# Fitting a minibinder to a nucleoside diphosphate kinase regulator

The surface covered by this binder is a patch of β-strands with exposed hydrophobic side chains, bordered by loops that offer acidic residues, backbone groups and a proline. It belongs to a nucleoside diphosphate kinase regulator from Fibrobacter sp., possibly one domain of the full protein.

The target sequence is: MKKNLSENKLIILDTDAIRLKKLLEDKASGGHQYCSALKEEINKAQIVSKADMPEDVVIMNSTIEILDMEDNESIRYVLVYPWESDVDSCKISILAPIGTAIIGYRQGDEILWKVPGGTRKLKLTTVIQPQLNDQ

The starting design, a helical minibinder of 75 residues, is: GDEELARELIEEVKRRYGDLSEEMEQTIIRIFKKYAGRSLVALSFFVWLLFHKNGYSEEVIEKIVEEAINLALSR

A model of the two together, with the target as the first chain:
Amino acid sequence: MKKNLSENKLIILDTDAIRLKKLLEDKASGGHQYCSALKEEINKAQIVSKADMPEDVVIMNSTIEILDMEDNESIRYVLVYPWESDVDSCKISILAPIGTAIIGYRQGDEILWKVPGGTRKLKLTTVIQPQLNDQ
Amino acid sequence: GDEELARELIEEVKRRYGDLSEEMEQTIIRIFKKYAGRSLVALSFFVWLLFHKNGYSEEVIEKIVEEAINLALSR
Repeated sequence: MKKNLSENKLIILDTDAIRLKKLLEDKASGGHQYCSALKEEINKAQIVSKADMPEDVVIMNSTIEILDMEDNESIRYVLVYPWESDVDSCKISILAPIGTAIIGYRQGDEILWKVPGGTRKLKLTTVIQPQLNDQ
Repeated sequence: GDEELARELIEEVKRRYGDLSEEMEQTIIRIFKKYAGRSLVALSFFVWLLFHKNGYSEEVIEKIVEEAINLALSR
């Protein structure tokens, strides 16, 4: 279970919000705690258009680097939809616990991450958004 | 080493939850070689992802991830 250190309101891209709400309404893909938590976060989030989206916010298909501040190791991955996930290419599904924990957060944000053996402080050190097409 | 820890996880999962495909076993080994000595957080992320893609329930996956982390910590 994650714990947000900042308590900041999340920022979610309008097109991502639409797609994520549709994904989460599908009963066949219905998760348990993680799908419900993501639903709640989207419902509380500030929804913004492409024009108003800050460049340092995690959106779908962002490349992300997370620093584990206790062992000083970094993890680089791409946040993707479930059907795009792949272990070997480091593409992590939005439905994974870390995916739900980080969507809408900004570069520099820190979260607490519980693992066996203790709680880790993670820092979101890099966010590289995908190229967004004008519509 | 890290491959031996991966094989310990593989055997424990097979004992509790049934056989694994060769592809899953090889992926577990790759995950451990890459992350078990470096990042417990990454280990948890990718073990979770592998089993979720293969249809395991979230309850079972959490137990498997816990075992993976405990193995990495026992080094």

The binder's third helix supplies much of the interface, with Val41, Ala42, Phe45, Phe46, Trp48 and Leu49 facing the target. Its second helix reaches target Val87 and Asp88, and its fourth reaches His32, Gln33 and Pro116.

All structures and binding effects here are presumably sensible computational guesses, and none has been measured. Each variant carries one binder mutation and is compared with the incumbent, the best design so far.

## 1. How does the E8R variant compare with the incumbent?

It is predicted to bind about as well. Position 8 lies in the binder's first helix, and neither glutamate nor arginine keeps in touch with the target, which probably explains why reversing the charge matters so little. Elsewhere, binder Glu62 loses its hydrogen bond to target Gln33 at no evident cost. The starting design stays.

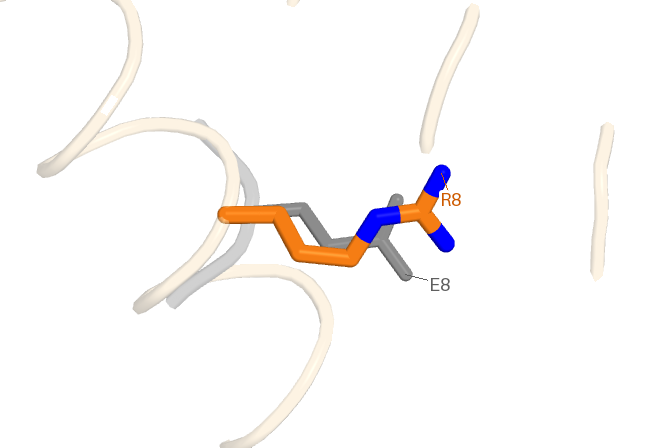
E8R has no target residue near enough to draw; close-ups show the old side chain in gray, the new in orange and target residues in blue. These views use one predicted model apiece and draw its polar contacts as dashes; only those that persist from model to model count as bonds in the text.

## 2. Does F46D improve predicted binding?

No, it makes it far worse. Phe46, in the binder's third helix, rests against target Val87, Cys90 and Ile92, a greasy surface that suits an aromatic ring. With aspartate, the binder cannot be placed reliably. Losing the ring may be more than this particular design can absorb, and Phe46 stays.

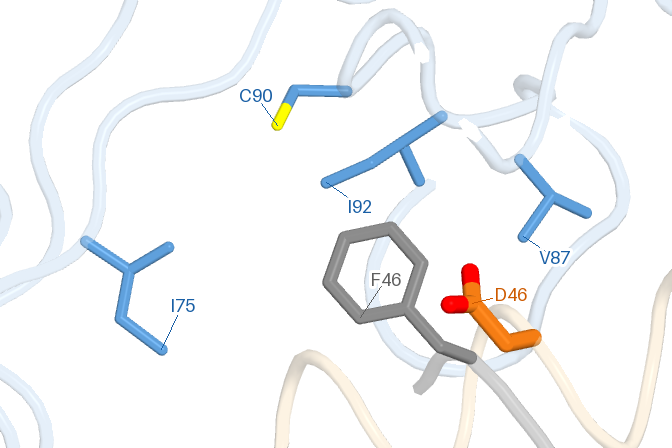
F46D with target Ile75, Val87, Cys90 and Ile92.

## 3. Does K53A undermine what the incumbent does well?

Yes, the predicted loss is large. Lys53, farther along the third helix, hydrogen-bonds to the backbone of target Ser85. The alanine variant has no dependable bound arrangement, plausibly because a methyl group offers that loop neither a hydrogen bond nor much surface. It is discarded.

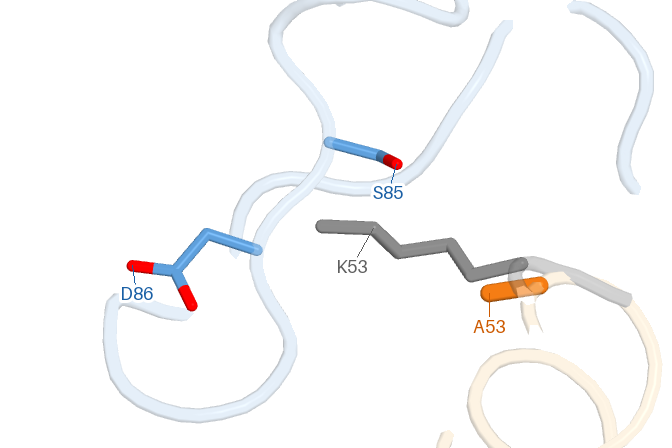
K53A beside target Ser85 and Asp86.

## 4. How does the K53M variant stack up against the incumbent?

It is predicted to bind far more tightly. Methionine gives up lysine's hydrogen bond and lies against target Ser85 and Asp86. Binder His52 also gains contact with target Leu95, while Glu62 loses its bond to target Gln33. A long, neutral side chain may cover this loop without the cost of pulling a charge out of water. K53M becomes the incumbent.

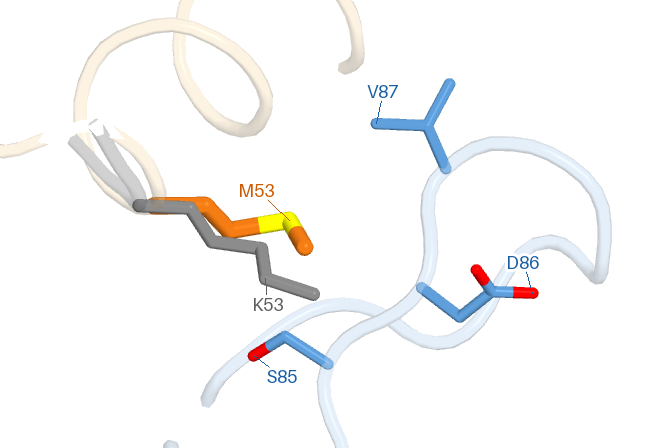
K53M with target Ser85, Asp86 and Val87.

## 5. With Met53 in place, does F46D improve predicted binding?

No, it stays about the same. Aspartate keeps the contact with target Val87, loses Cys90 and Ile92, and hydrogen-bonds to Tyr77. Binder Tyr35 now meets target Ile75, and binder Phe45 meets Tyr77. These gains may offset the missing ring, with Met53 perhaps steadying the complex. The same mutation can evidently fare very differently in another background. Phe46 is retained.

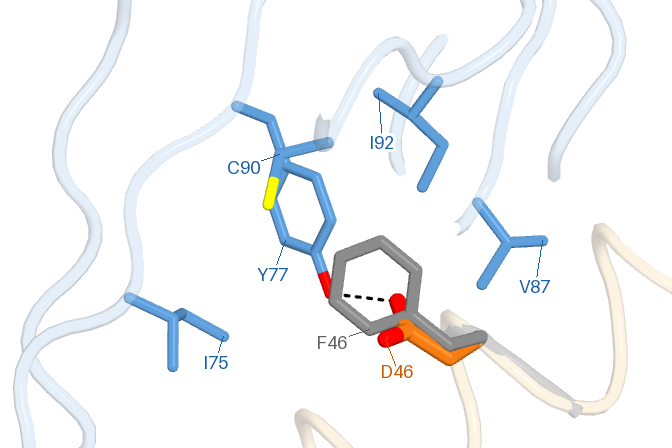
F46D among target Ile75, Tyr77, Val87, Cys90 and Ile92.

## 6. Does I69V weaken the incumbent's hold?

No, it is predicted to keep pace. Ile69, in the binder's fourth helix, leans on target Pro116, and valine does likewise. Both offer a branched, nonpolar surface to the proline ring, so isoleucine's extra carbon seems dispensable. With no gain, Ile69 stays.

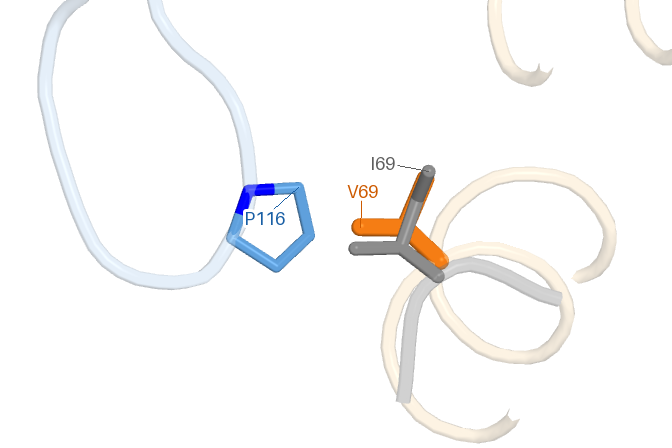
I69V next to target Pro116.

## 7. How does the S44V variant fare against the incumbent?

Its predicted binding is much weaker. Ser44, in the third helix, only grazes target Trp113 and Val115, whereas valine presses against Trp113. Binder Val41 trades target Ile75 and Arg120 for Asp68 and Trp113, and Phe45 picks up Tyr77. The salt bridge from binder Arg38 to target Glu73 disappears. Branching close to the backbone may nudge the helix out of its seat, so the variant is dropped.

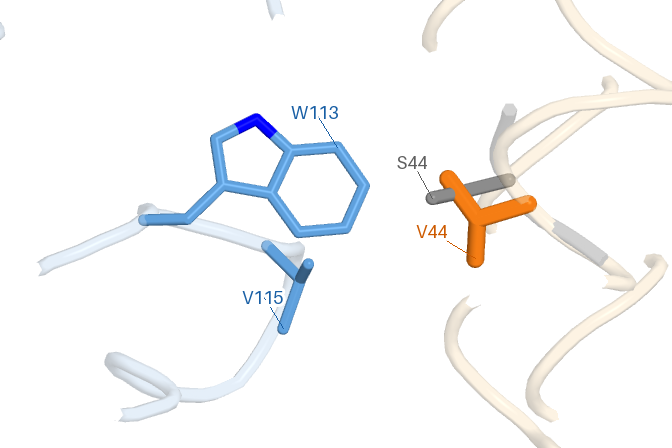
S44V facing target Trp113 and Val115.

## 8. Is L50A predicted to tighten binding?

No, little changes. Leu50, in the third helix, merely brushes target Val87, as does alanine, so the larger side chain appears to add little at the interface. Binder Glu58 gains contact with target Tyr34 without a clear benefit. Leu50 remains.

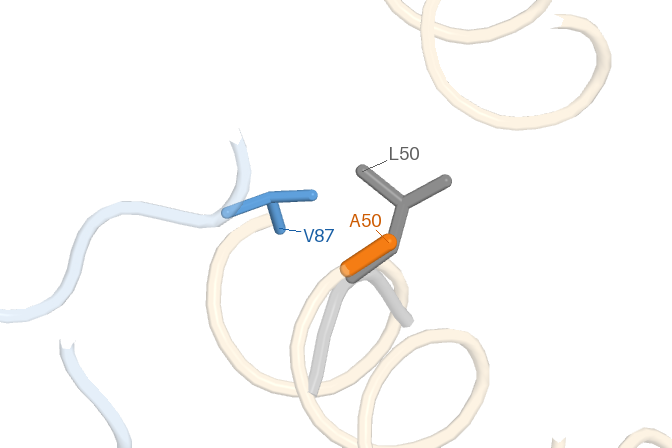
L50A near target Val87.

## 9. Does A42N undercut the incumbent?

Yes, predicted binding falls sharply. Ala42, early in the third helix, sits against target Ile75. With asparagine, no trustworthy complex emerges. A larger, polar side chain probably fits poorly where a methyl group meets a hydrophobic strand residue, though size and polarity cannot be separated here. Ala42 is kept.

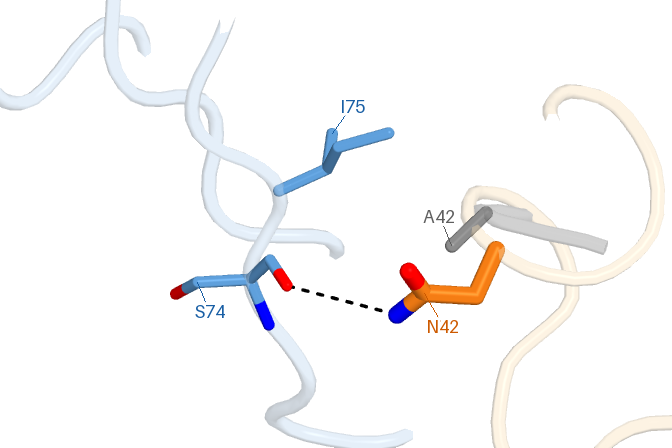
A42N with target Ser74 and Ile75.

## 10. How does the R38F variant measure up?

It is expected to bind far more weakly than the incumbent. Arg38, in the loop before the third helix, lies along target Glu73, forms a salt bridge with it and hydrogen-bonds to the Ser74 backbone. Phenylalanine can make neither polar interaction, which may be why the variant's position on the target is uncertain. Arg38 stays.

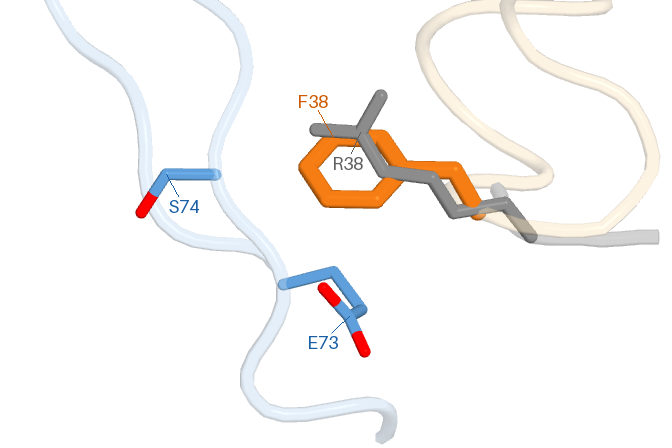
R38F beside target Glu73 and Ser74.

## 11. Does F46Q give better predicted binding?

No, it is much worse. Glutamine touches target Val87 and hydrogen-bonds to its backbone, but lets go of Cys90 and Ile92. Binder Val41 and Phe45 lose target Ile75, and Trp48 loses Leu95, although Phe45 gains Tyr77. Since aspartate is tolerated in this same background, polarity alone cannot be the reason; the wider loss of packing is a likelier one. The variant is set aside.

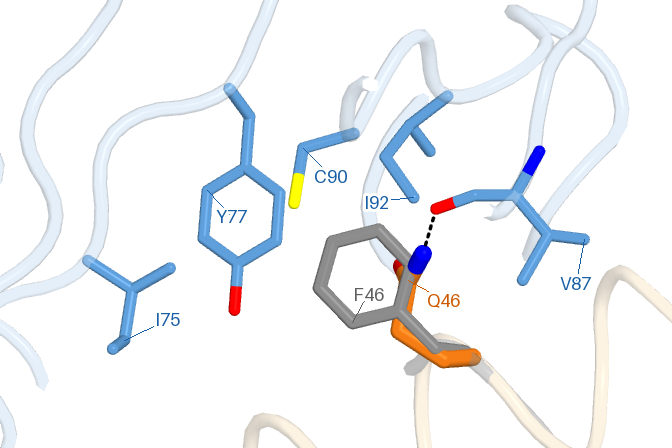
F46Q among target Ile75, Tyr77, Val87, Cys90 and Ile92.

## 12. Does S44N erode the incumbent's fit?

No, it holds level in the prediction. Like serine, asparagine only skims target Trp113 and Val115, now along with Lys114. Binder Glu58 also meets target Tyr34. Set beside valine, this suggests that position 44 accepts a modest polar side chain that does not push into the target. Ser44 is retained.

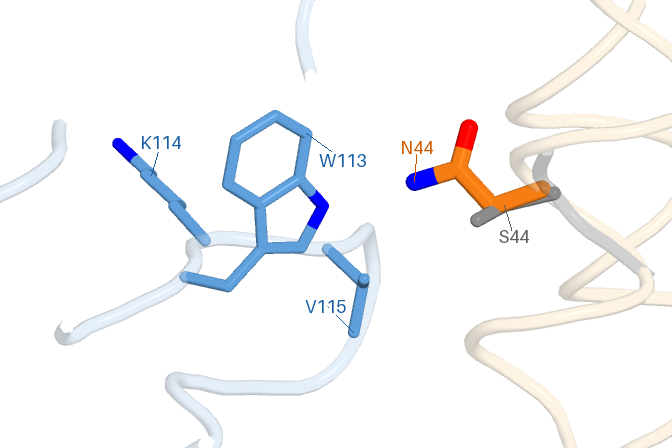
S44N near target Trp113, Lys114 and Val115.

## 13. Where does the I69Q variant stand against the incumbent?

It is predicted to bind more weakly. Glutamine still touches target Pro116, and binder Leu40 gains contact with target Val115, so the contacts alone do not explain the decline. An amide may simply be a poorer partner for proline than isoleucine or valine. Ile69 stays.

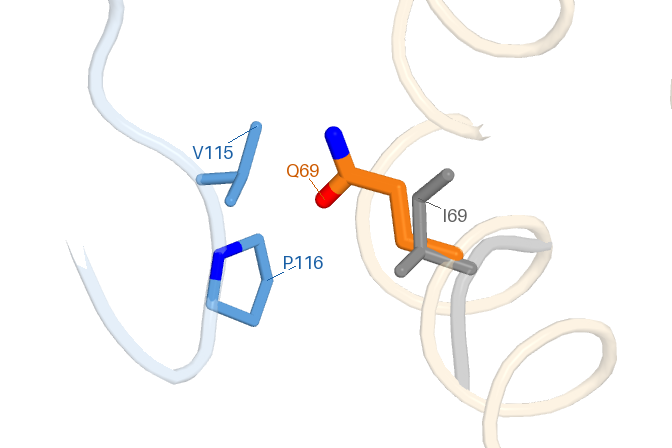
I69Q with target Val115 and Pro116.

## 14. Does H52Q strengthen predicted binding?

Yes, binding goes up. His52, in the third helix, rests against target Leu95, while glutamine hydrogen-bonds to that residue's backbone. Binder Trp48 exchanges target Leu95 for Tyr34, and binder Glu58 gains both contact with Tyr34 and a hydrogen bond to the Gln33 backbone. The flexible amide may suit the exposed loop backbone while letting its neighbors settle. H52Q joins K53M in the new incumbent.

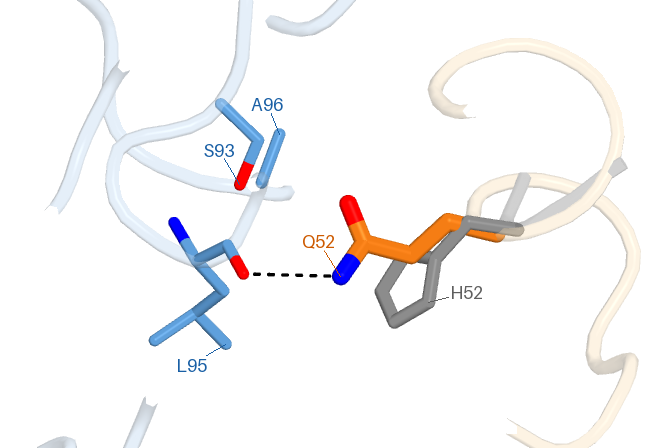
H52Q beside target Ser93, Leu95 and Ala96.

## 15. Does F46W compromise the incumbent?

Yes, by a wide predicted margin. Tryptophan keeps phenylalanine's contacts with target Val87, Cys90 and Ile92 and adds Tyr77. Yet binder Glu58, over in the fourth helix, loses its contact with target His32 and its bond to the Gln33 backbone. The bigger ring may tilt the binder enough to loosen that distant edge. Phe46 remains.

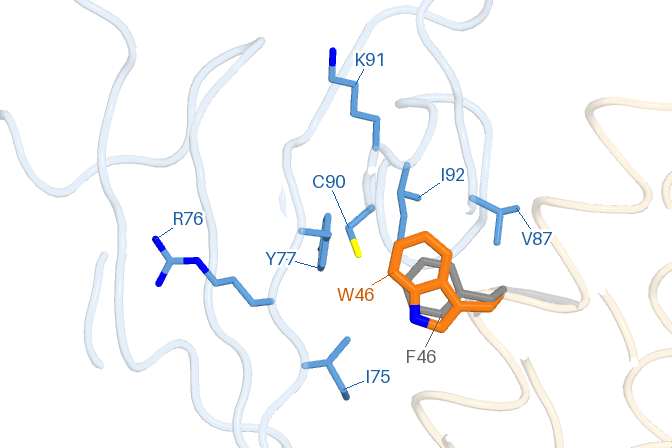
F46W with nearby target residues including Tyr77, Val87, Cys90 and Ile92.

## 16. How does the Q52R variant compare with the incumbent?

It is predicted to bind far less well. Gln52 hydrogen-bonds to the backbone of target Leu95, and with arginine the binder finds no convincing placement. Arginine can donate hydrogen bonds too, but it may be too long or too strongly charged for a spot that accommodates histidine and glutamine. Gln52 is kept.

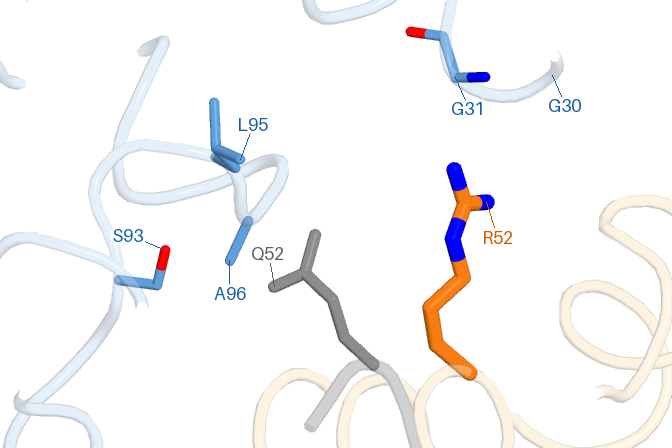
Q52R with target Gly30, Gly31, Ser93, Leu95 and Ala96.

## 17. Does L40K raise predicted affinity?

No, it stays roughly level. Leu40, at the start of the third helix, makes only glancing contact with target Arg120, and lysine makes no lasting contact at all. The new charge can probably point into water, clear of the arginine. The incumbent is unchanged.

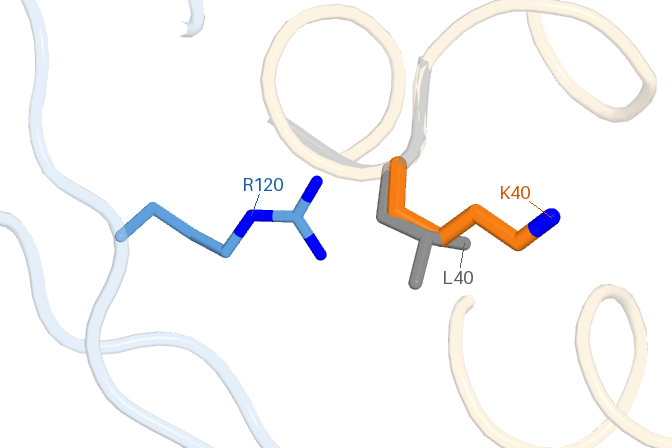
L40K near target Arg120.

## 18. Does M53S set the incumbent back?

Yes, predicted binding weakens. Serine hydrogen-bonds to target Ser85 but gives up methionine's packing against Ser85 and Asp86. A short polar link apparently cannot fully replace that broader coverage of the loop. Met53 stays.

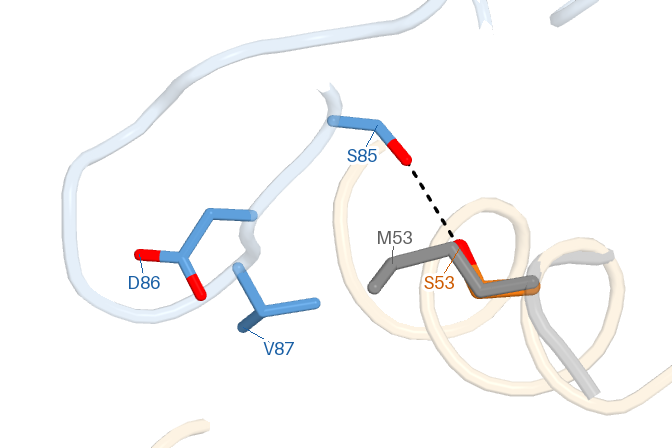
M53S with target Ser85, Asp86 and Val87.

## 19. How does the M53K variant fare against the incumbent?

It is expected to bind much more weakly. Restoring lysine brings back the hydrogen bond to the backbone of target Ser85 and removes methionine's packing against Ser85 and Asp86. The preference for methionine therefore holds with either histidine or glutamine at binder position 52. Met53 is retained.

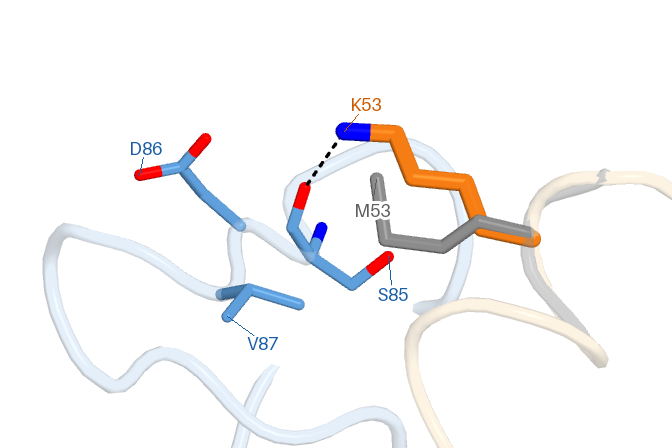
M53K beside target Ser85, Asp86 and Val87.

## The best design and what the target wants

The best design carries H52Q/K53M and is predicted to bind far better than the start, with a confidently modelled interface.

Its sequence is: GDEELARELIEEVKRRYGDLSEEMEQTIIRIFKKYAGRSLVALSFFVWLLFQMNGYSEEVIEKIVEEAINLALSR

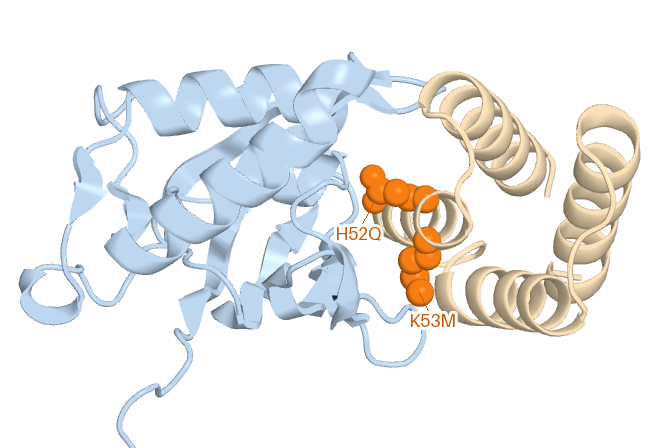
The final complex, with the target in pale blue, the binder in pale orange and the side chains that differ from the start as orange spheres.

The predictions favor a hydrophobic third helix laid across the target's strands. Binder Val41 and Ala42 cover target Ile75, Phe45 spans Ile75, Ile92, Ile98 and Trp113, and Phe46 and Leu49 cover Val87 and Ile92. Binder Trp48 reaches target Tyr34, Ala96 and Pro97. Around this core, binder Thr27 and Ile31 meet target Val87, Arg30 pairs with Asp88, and Glu58 engages His32, Gln33 and Tyr34. Of these binder positions only 42 and 46 are varied, so the case for the others rests on modelled contacts.

At the target's loops, the predictions favor long, neutral side chains: methionine at binder position 53 to lie along Ser85 and Asp86, and glutamine at 52 to bond with the Leu95 backbone. They also favor a branched, nonpolar residue at 69 against target Pro116, alanine at 42, and serine or asparagine at 44. Phenylalanine is the dependable choice at 46, where aspartate matches it only with Met53 present. Arginine is preferred at 38, although its salt bridge is not among the final model's main contacts, where binder Ser39 meets target Glu73. Positions 8, 40 and 50 tolerate the substitutions tried.

The predictions argue against phenylalanine at 38, asparagine at 42, valine at 44, glutamine or tryptophan at 46, arginine at 52, alanine, serine or lysine at 53, and glutamine at 69. Above all, they discourage winning a local contact at the expense of the binder's fit elsewhere on the target.